# Design review: a minibinder against a bacterial DUF5655 domain-containing protein

## The starting design and how it sat

The target was a bacterial DUF5655 domain-containing protein, and the starting design was a 72-residue minibinder. Every structure and binding effect described here was predicted by computation, not measured.

Target sequence: MKEEKWQEELEHYFQGLRLIEKSQTEAREHFDQFCEFIVEPAVEALEDEFKSHGIKIKYSRQKYSHFHLQINFPGSKVDNFHYLISLPKNSLDLRLILKTSGRKDKKSAVSGEKEGLFLPGIKPEAILKLGKEDIILDIITKLKEFNYTARTSPD

Starting design: NEDIEIMKPLQRDFLIRLERRIDKNQKVTQFKYDSLDFVKRYYLEYLTDDPDFKALLDKVIVKATKYKAEHN

The binder rested two helices against a largely helical patch of the target. Along binder helix 1, I6 lay against target K129, L10 against I38, Q11 against F37, and F14 against both E36 and F37. Binder R17 lay across target P41 and, like binder R21, formed a salt bridge with target E44.

On helix 2, binder F31 covered target R61, Q62 and K63. Binder K32 paired with target E36 and E40, binder D34 paired with target K63, and binder S35 hydrogen-bonded to target E36. Binder F38 and V39 both met target F37, with F38 also reaching target Q33.

Each variant was made from, and compared with, the best design up to that point, called the parent sequence.

## Helix 2 at target E36 and E40

In the model, K32M rendered the binder far less sticky toward the target. The lysine had leaned on target E36 and formed salt bridges with E36 and E40, despite the like charge of target R61 nearby. With methionine, the binder could not be placed reliably. Methionine offers similar length without the charge, so the salt bridges probably mattered more than any repulsion. K32 was retained.

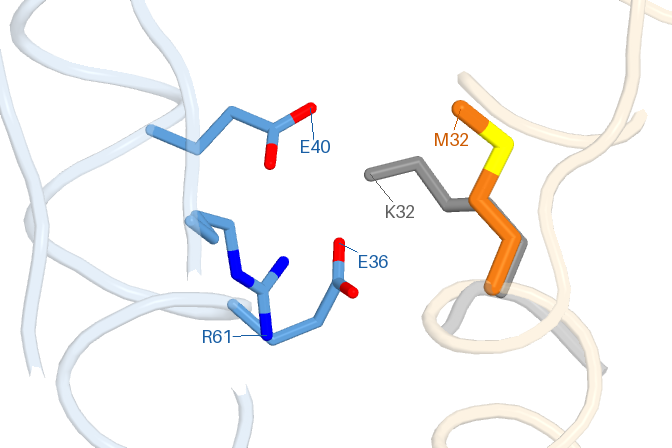
K32M, with the variant laid onto the parent's pose, showing the old side chain in gray, the new one in orange, and target E36, E40 and R61 in blue. Dashes in these pictures mark polar contacts in a single prediction; the text follows the consensus of the predictions, so the two can differ.

## Binder loops

Computationally, the binder carrying N1D bound comparably to the parent sequence. Neither asparagine nor aspartate at the binder's N-terminus kept in contact with the target, so the added charge had no evident partner. The substitution was not adopted.

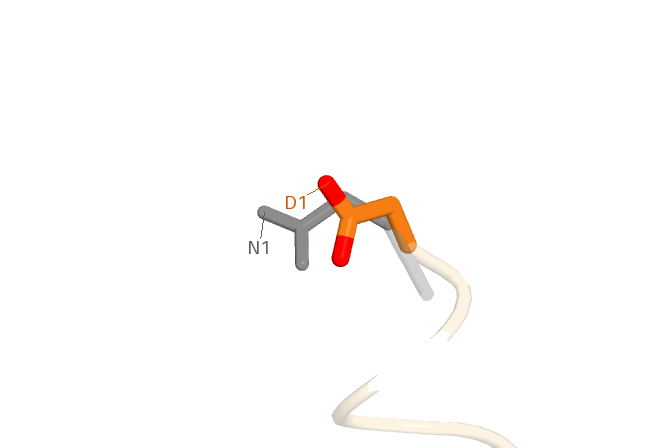
N1D, with no target residue near enough to be drawn.

T48K was a probable improvement in predicted binding. This loop position made no lasting contact with the target as either threonine or lysine, so the contacts did not explain the gain. The variant became the parent sequence.

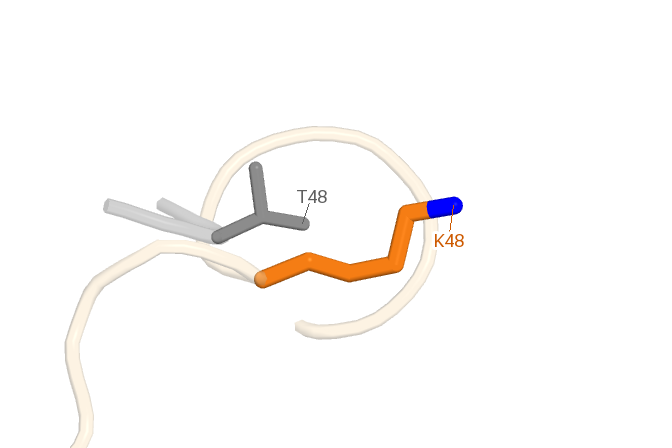
T48K, with no target residue near enough to be drawn.

## Helix 1 near target P41

In silico, the R17V variant's affinity declined sharply relative to the parent sequence. Arginine had stretched over target P41 to pair with E44, whereas the valine variant found no dependable binding position. Valine is short, uncharged and less suited to helices, any of which may have contributed. R17 stayed.

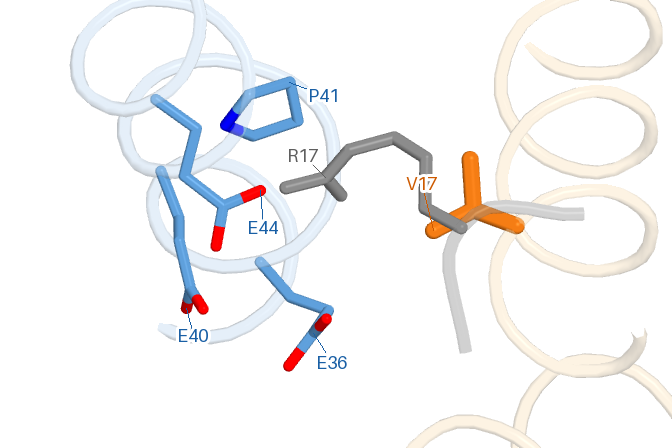
R17V beside target E36, E40, P41 and E44.

In our computational screen, D13H was predicted to weaken binding. Binder D13 had only grazed target P41, and histidine made no persistent contact. So small a difference left the decline largely unexplained, and the aspartate was kept.

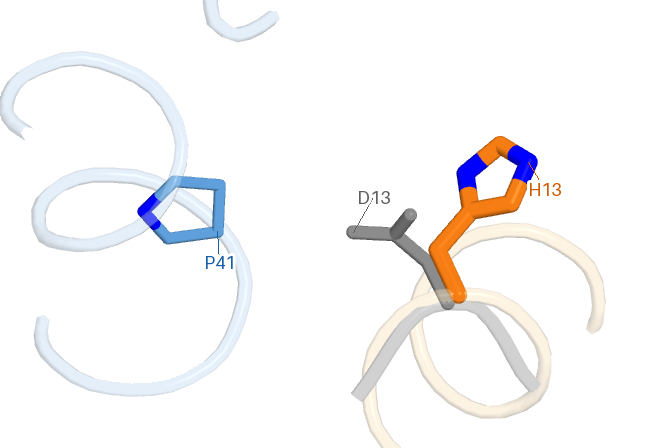
D13H beside target P41.

## Helix 2 at target R61 and K63

The F31I variant was expected to bind the target better. Phenylalanine had spanned target R61, Q62 and K63, where a strand runs into a loop. Isoleucine held on to R61 and K63 and gave up Q62. Arginine and lysine have long hydrocarbon stems, and a compact aliphatic group may have fitted them more comfortably than a ring. F31I joined T48K in the parent sequence.

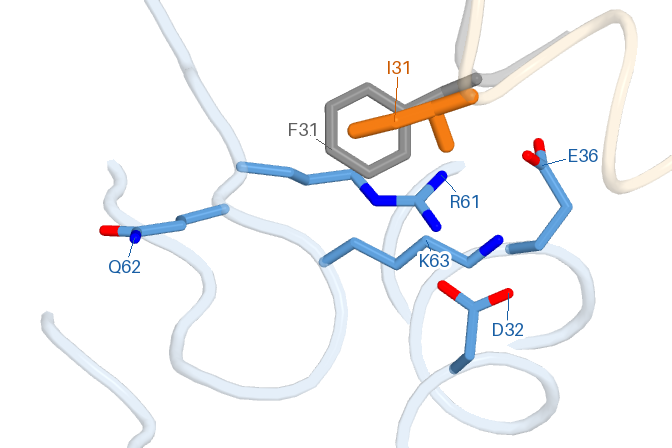
F31I among target D32, E36, R61, Q62 and K63.

## Helix 1 at target F37 and I38

As modelled, L10I left the binder much less sticky toward the target. In the parent sequence, L10 now touched both target F37 and I38. Isoleucine reached only F37, and binder M7 also lost its contact with that ring. Isoleucine branches at the β-carbon, next to the backbone, which probably cost reach and suited the helix less well. The substitution was dropped.

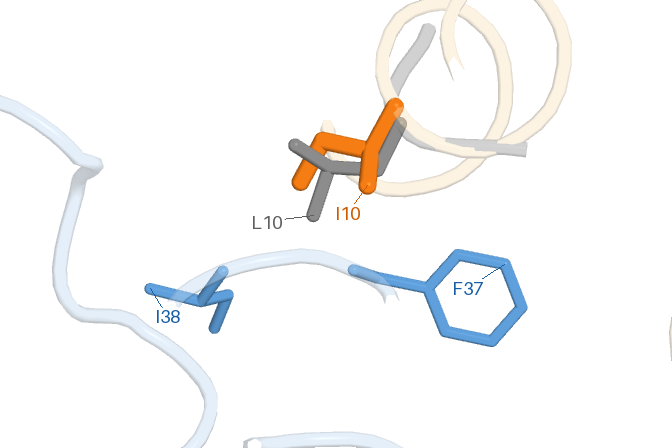
L10I beside target F37 and I38.

The binder carrying L10V was computed to bind very unfavorably compared with the parent sequence. Where leucine had nestled against target F37 and I38, valine yielded no trustworthy arrangement of the complex. Valine is also β-branched and is smaller still, consistent with a need for reach here. The parent sequence stood.

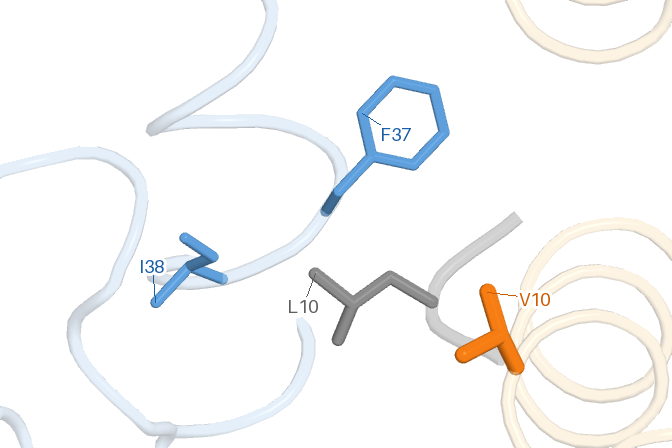
L10V, with the variant laid onto the parent's pose, beside target F37 and I38.

For L10K, the prediction was a probable improvement in binding. Lysine gave up leucine's contact with target F37, kept I38, and added hydrogen bonds to the backbone of target L128 and L130. Its unbranched stem apparently supplied enough nonpolar contact while carrying the amino group out to backbone carbonyls. L10K was carried forward with F31I and T48K.

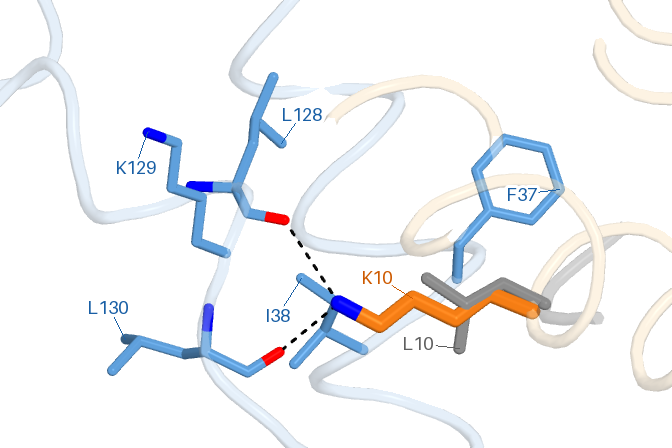
L10K among target F37, I38, L128, K129 and L130.

The Q11I variant's computed affinity was on par with that of the parent sequence. Both side chains rested on target F37, while elsewhere binder I31 lost its contact with target K63. A more hydrophobic neighbor for the ring brought no apparent net benefit, and Q11 remained.

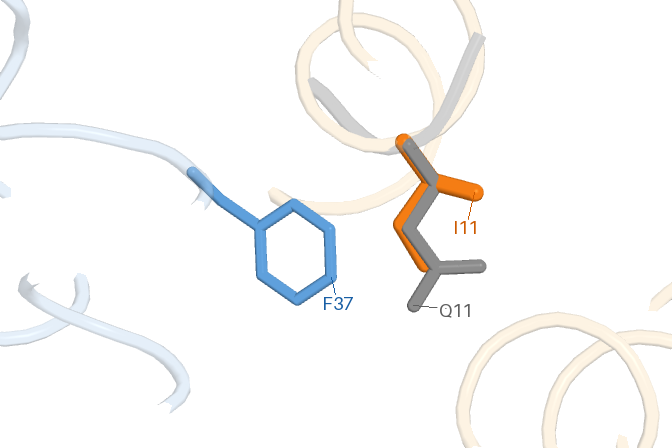
Q11I beside target F37.

K10T was predicted to weaken binding greatly. Threonine merely brushed target F37, losing lysine's contact with I38 and its hydrogen bonds to L128 and L130. Binder I6 also came away from target K129. Like isoleucine and valine, threonine is β-branched, which strengthened the inference that this position needed length without bulk near the backbone. K10 was retained.

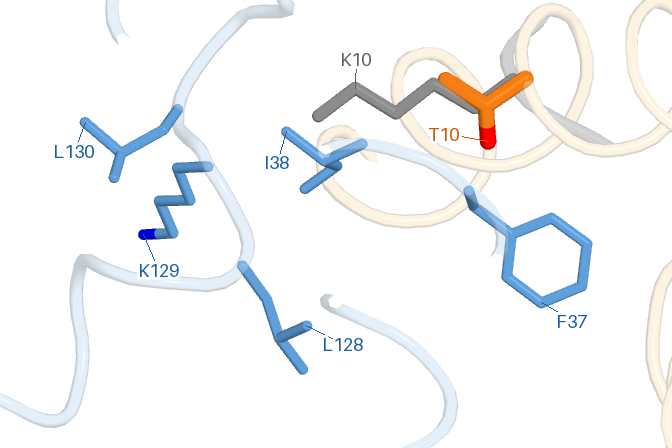
K10T among target F37, I38, L128, K129 and L130.

## Helix 2 at binder position 31

The I31D variant was expected to bind the target worse. Isoleucine had sat against target R61 and K63, but aspartate made only glancing contact with them and with target E36. No salt bridge formed despite the two basic neighbors. Nonpolar contact seemed to count for more here, and E36 may have repelled the new carboxylate. I31 stayed.

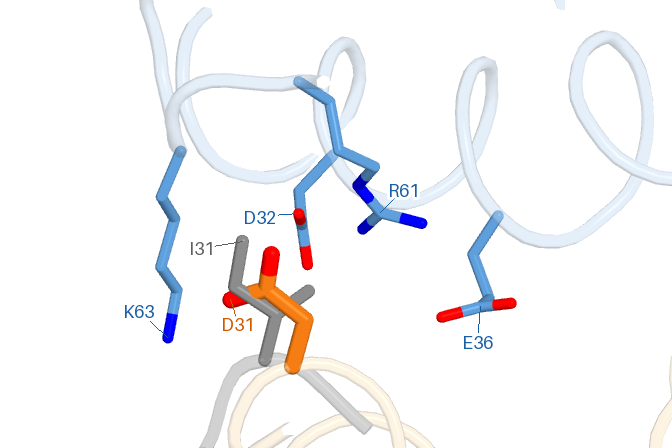
I31D among target D32, E36, R61 and K63.

## Along the face of helix 1

In the calculations, I6P made the binder far less sticky toward the target. Isoleucine's contact with target K129 disappeared, and proline made no stable replacement. Proline lacks the backbone NH used in helical hydrogen bonding, so it may also have disturbed helix 1. A salt bridge from binder R21 to target E44, absent in the parent sequence, reappeared without making up the loss. I6 was kept.

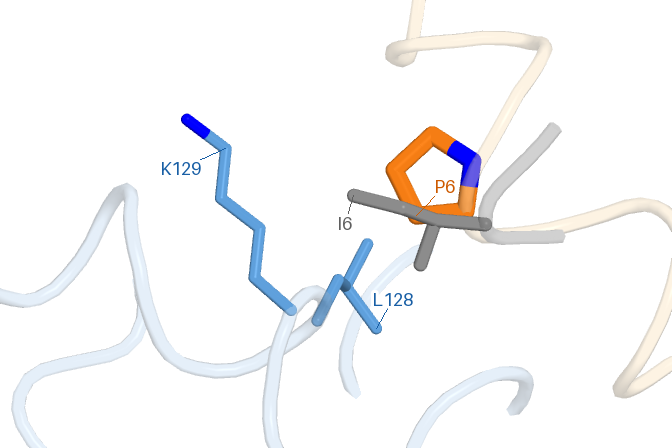
I6P beside target L128 and K129.

Computationally, the binder carrying R17H bound much less favorably than the parent sequence. Histidine only skimmed target E44, preserving neither the salt bridge nor the contact with target P41. It is shorter than arginine and mostly neutral, so together with R17V it suggested a need for both length and positive charge. The substitution was discarded.

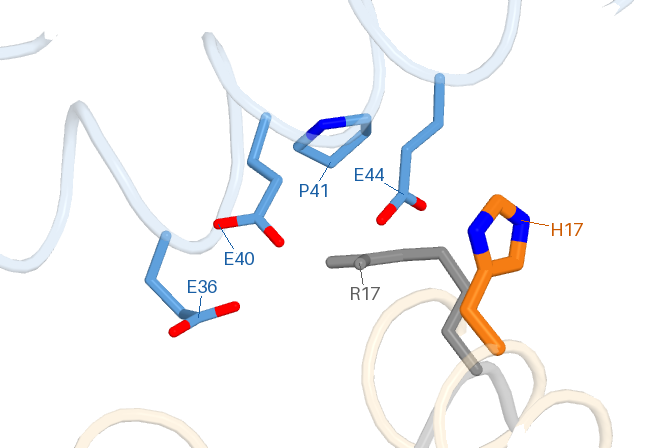
R17H beside target E36, E40, P41 and E44.

F14L was a probable impairment of predicted binding, and a large one. Leucine touched target E36 and F37 just as phenylalanine had, and binder R21 regained its salt bridge with target E44, so the contacts alone did not account for the loss. The broad aromatic ring may have covered this surface more fully than leucine could. F14 remained.

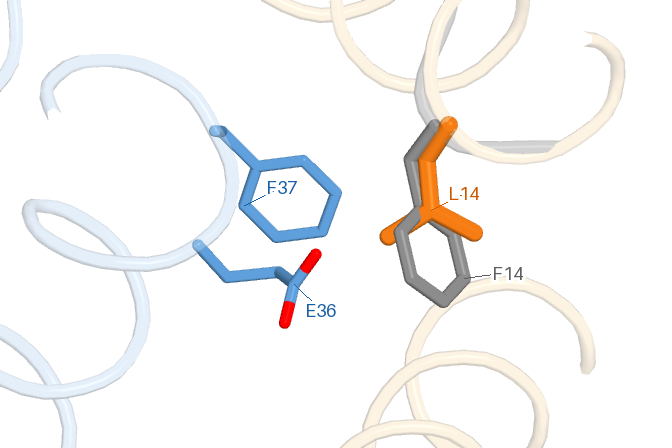
F14L beside target E36 and F37.

In silico, the I6L variant's affinity roughly matched that of the parent sequence. Leucine took over isoleucine's contact with target K129, suggesting that either aliphatic shape could serve where proline had not. The parent sequence was left unchanged.

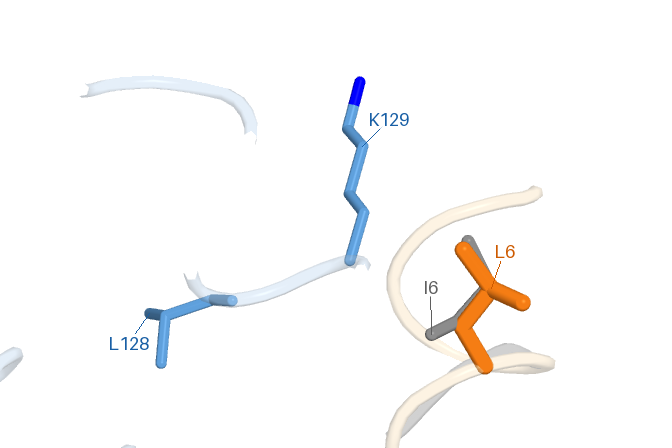
I6L beside target L128 and K129.

## The whole interface

The best design overall carried L10K, F31I and T48K. It was predicted to bind far better than the starting design, and its interface was modelled with confidence.

Final design: NEDIEIMKPKQRDFLIRLERRIDKNQKVTQIKYDSLDFVKRYYLEYLKDDPDFKALLDKVIVKATKYKAEHN

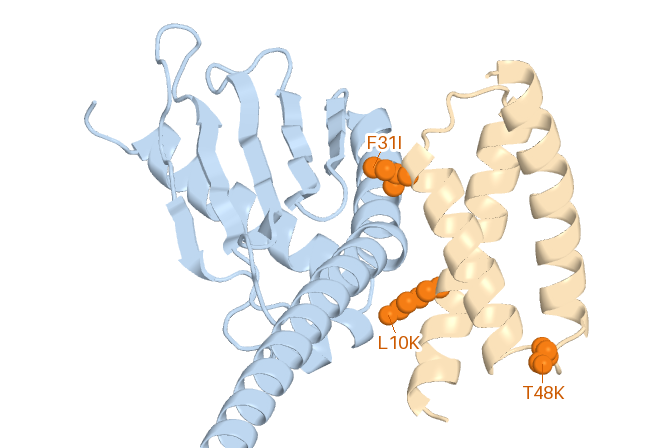
The final complex, with the target in pale blue, the binder in pale orange, and the L10K, F31I and T48K side chains as orange spheres.

The predictions favored a nonpolar center around target F37, with an aromatic ring at binder position 14. Binder Q11, F38 and V39 completed that center, although the last two were never varied. Around it, the predictions favored long, positively charged binder side chains: K32 for target E36 and E40, R17 for target P41 and E44, and K10 for target I38 and the backbone of L128 and L130.

At the edges, the target's basic residues were best met in the models by aliphatic groups: isoleucine at binder position 31, and isoleucine or leucine at position 6. Binder K48 and D13 were also preferred, for reasons the contacts did not reveal. The predictions argued against β-branched residues at binder position 10, proline at 6, leucine at 14, aspartate at 31, and removing the positive charge from 17 or 32.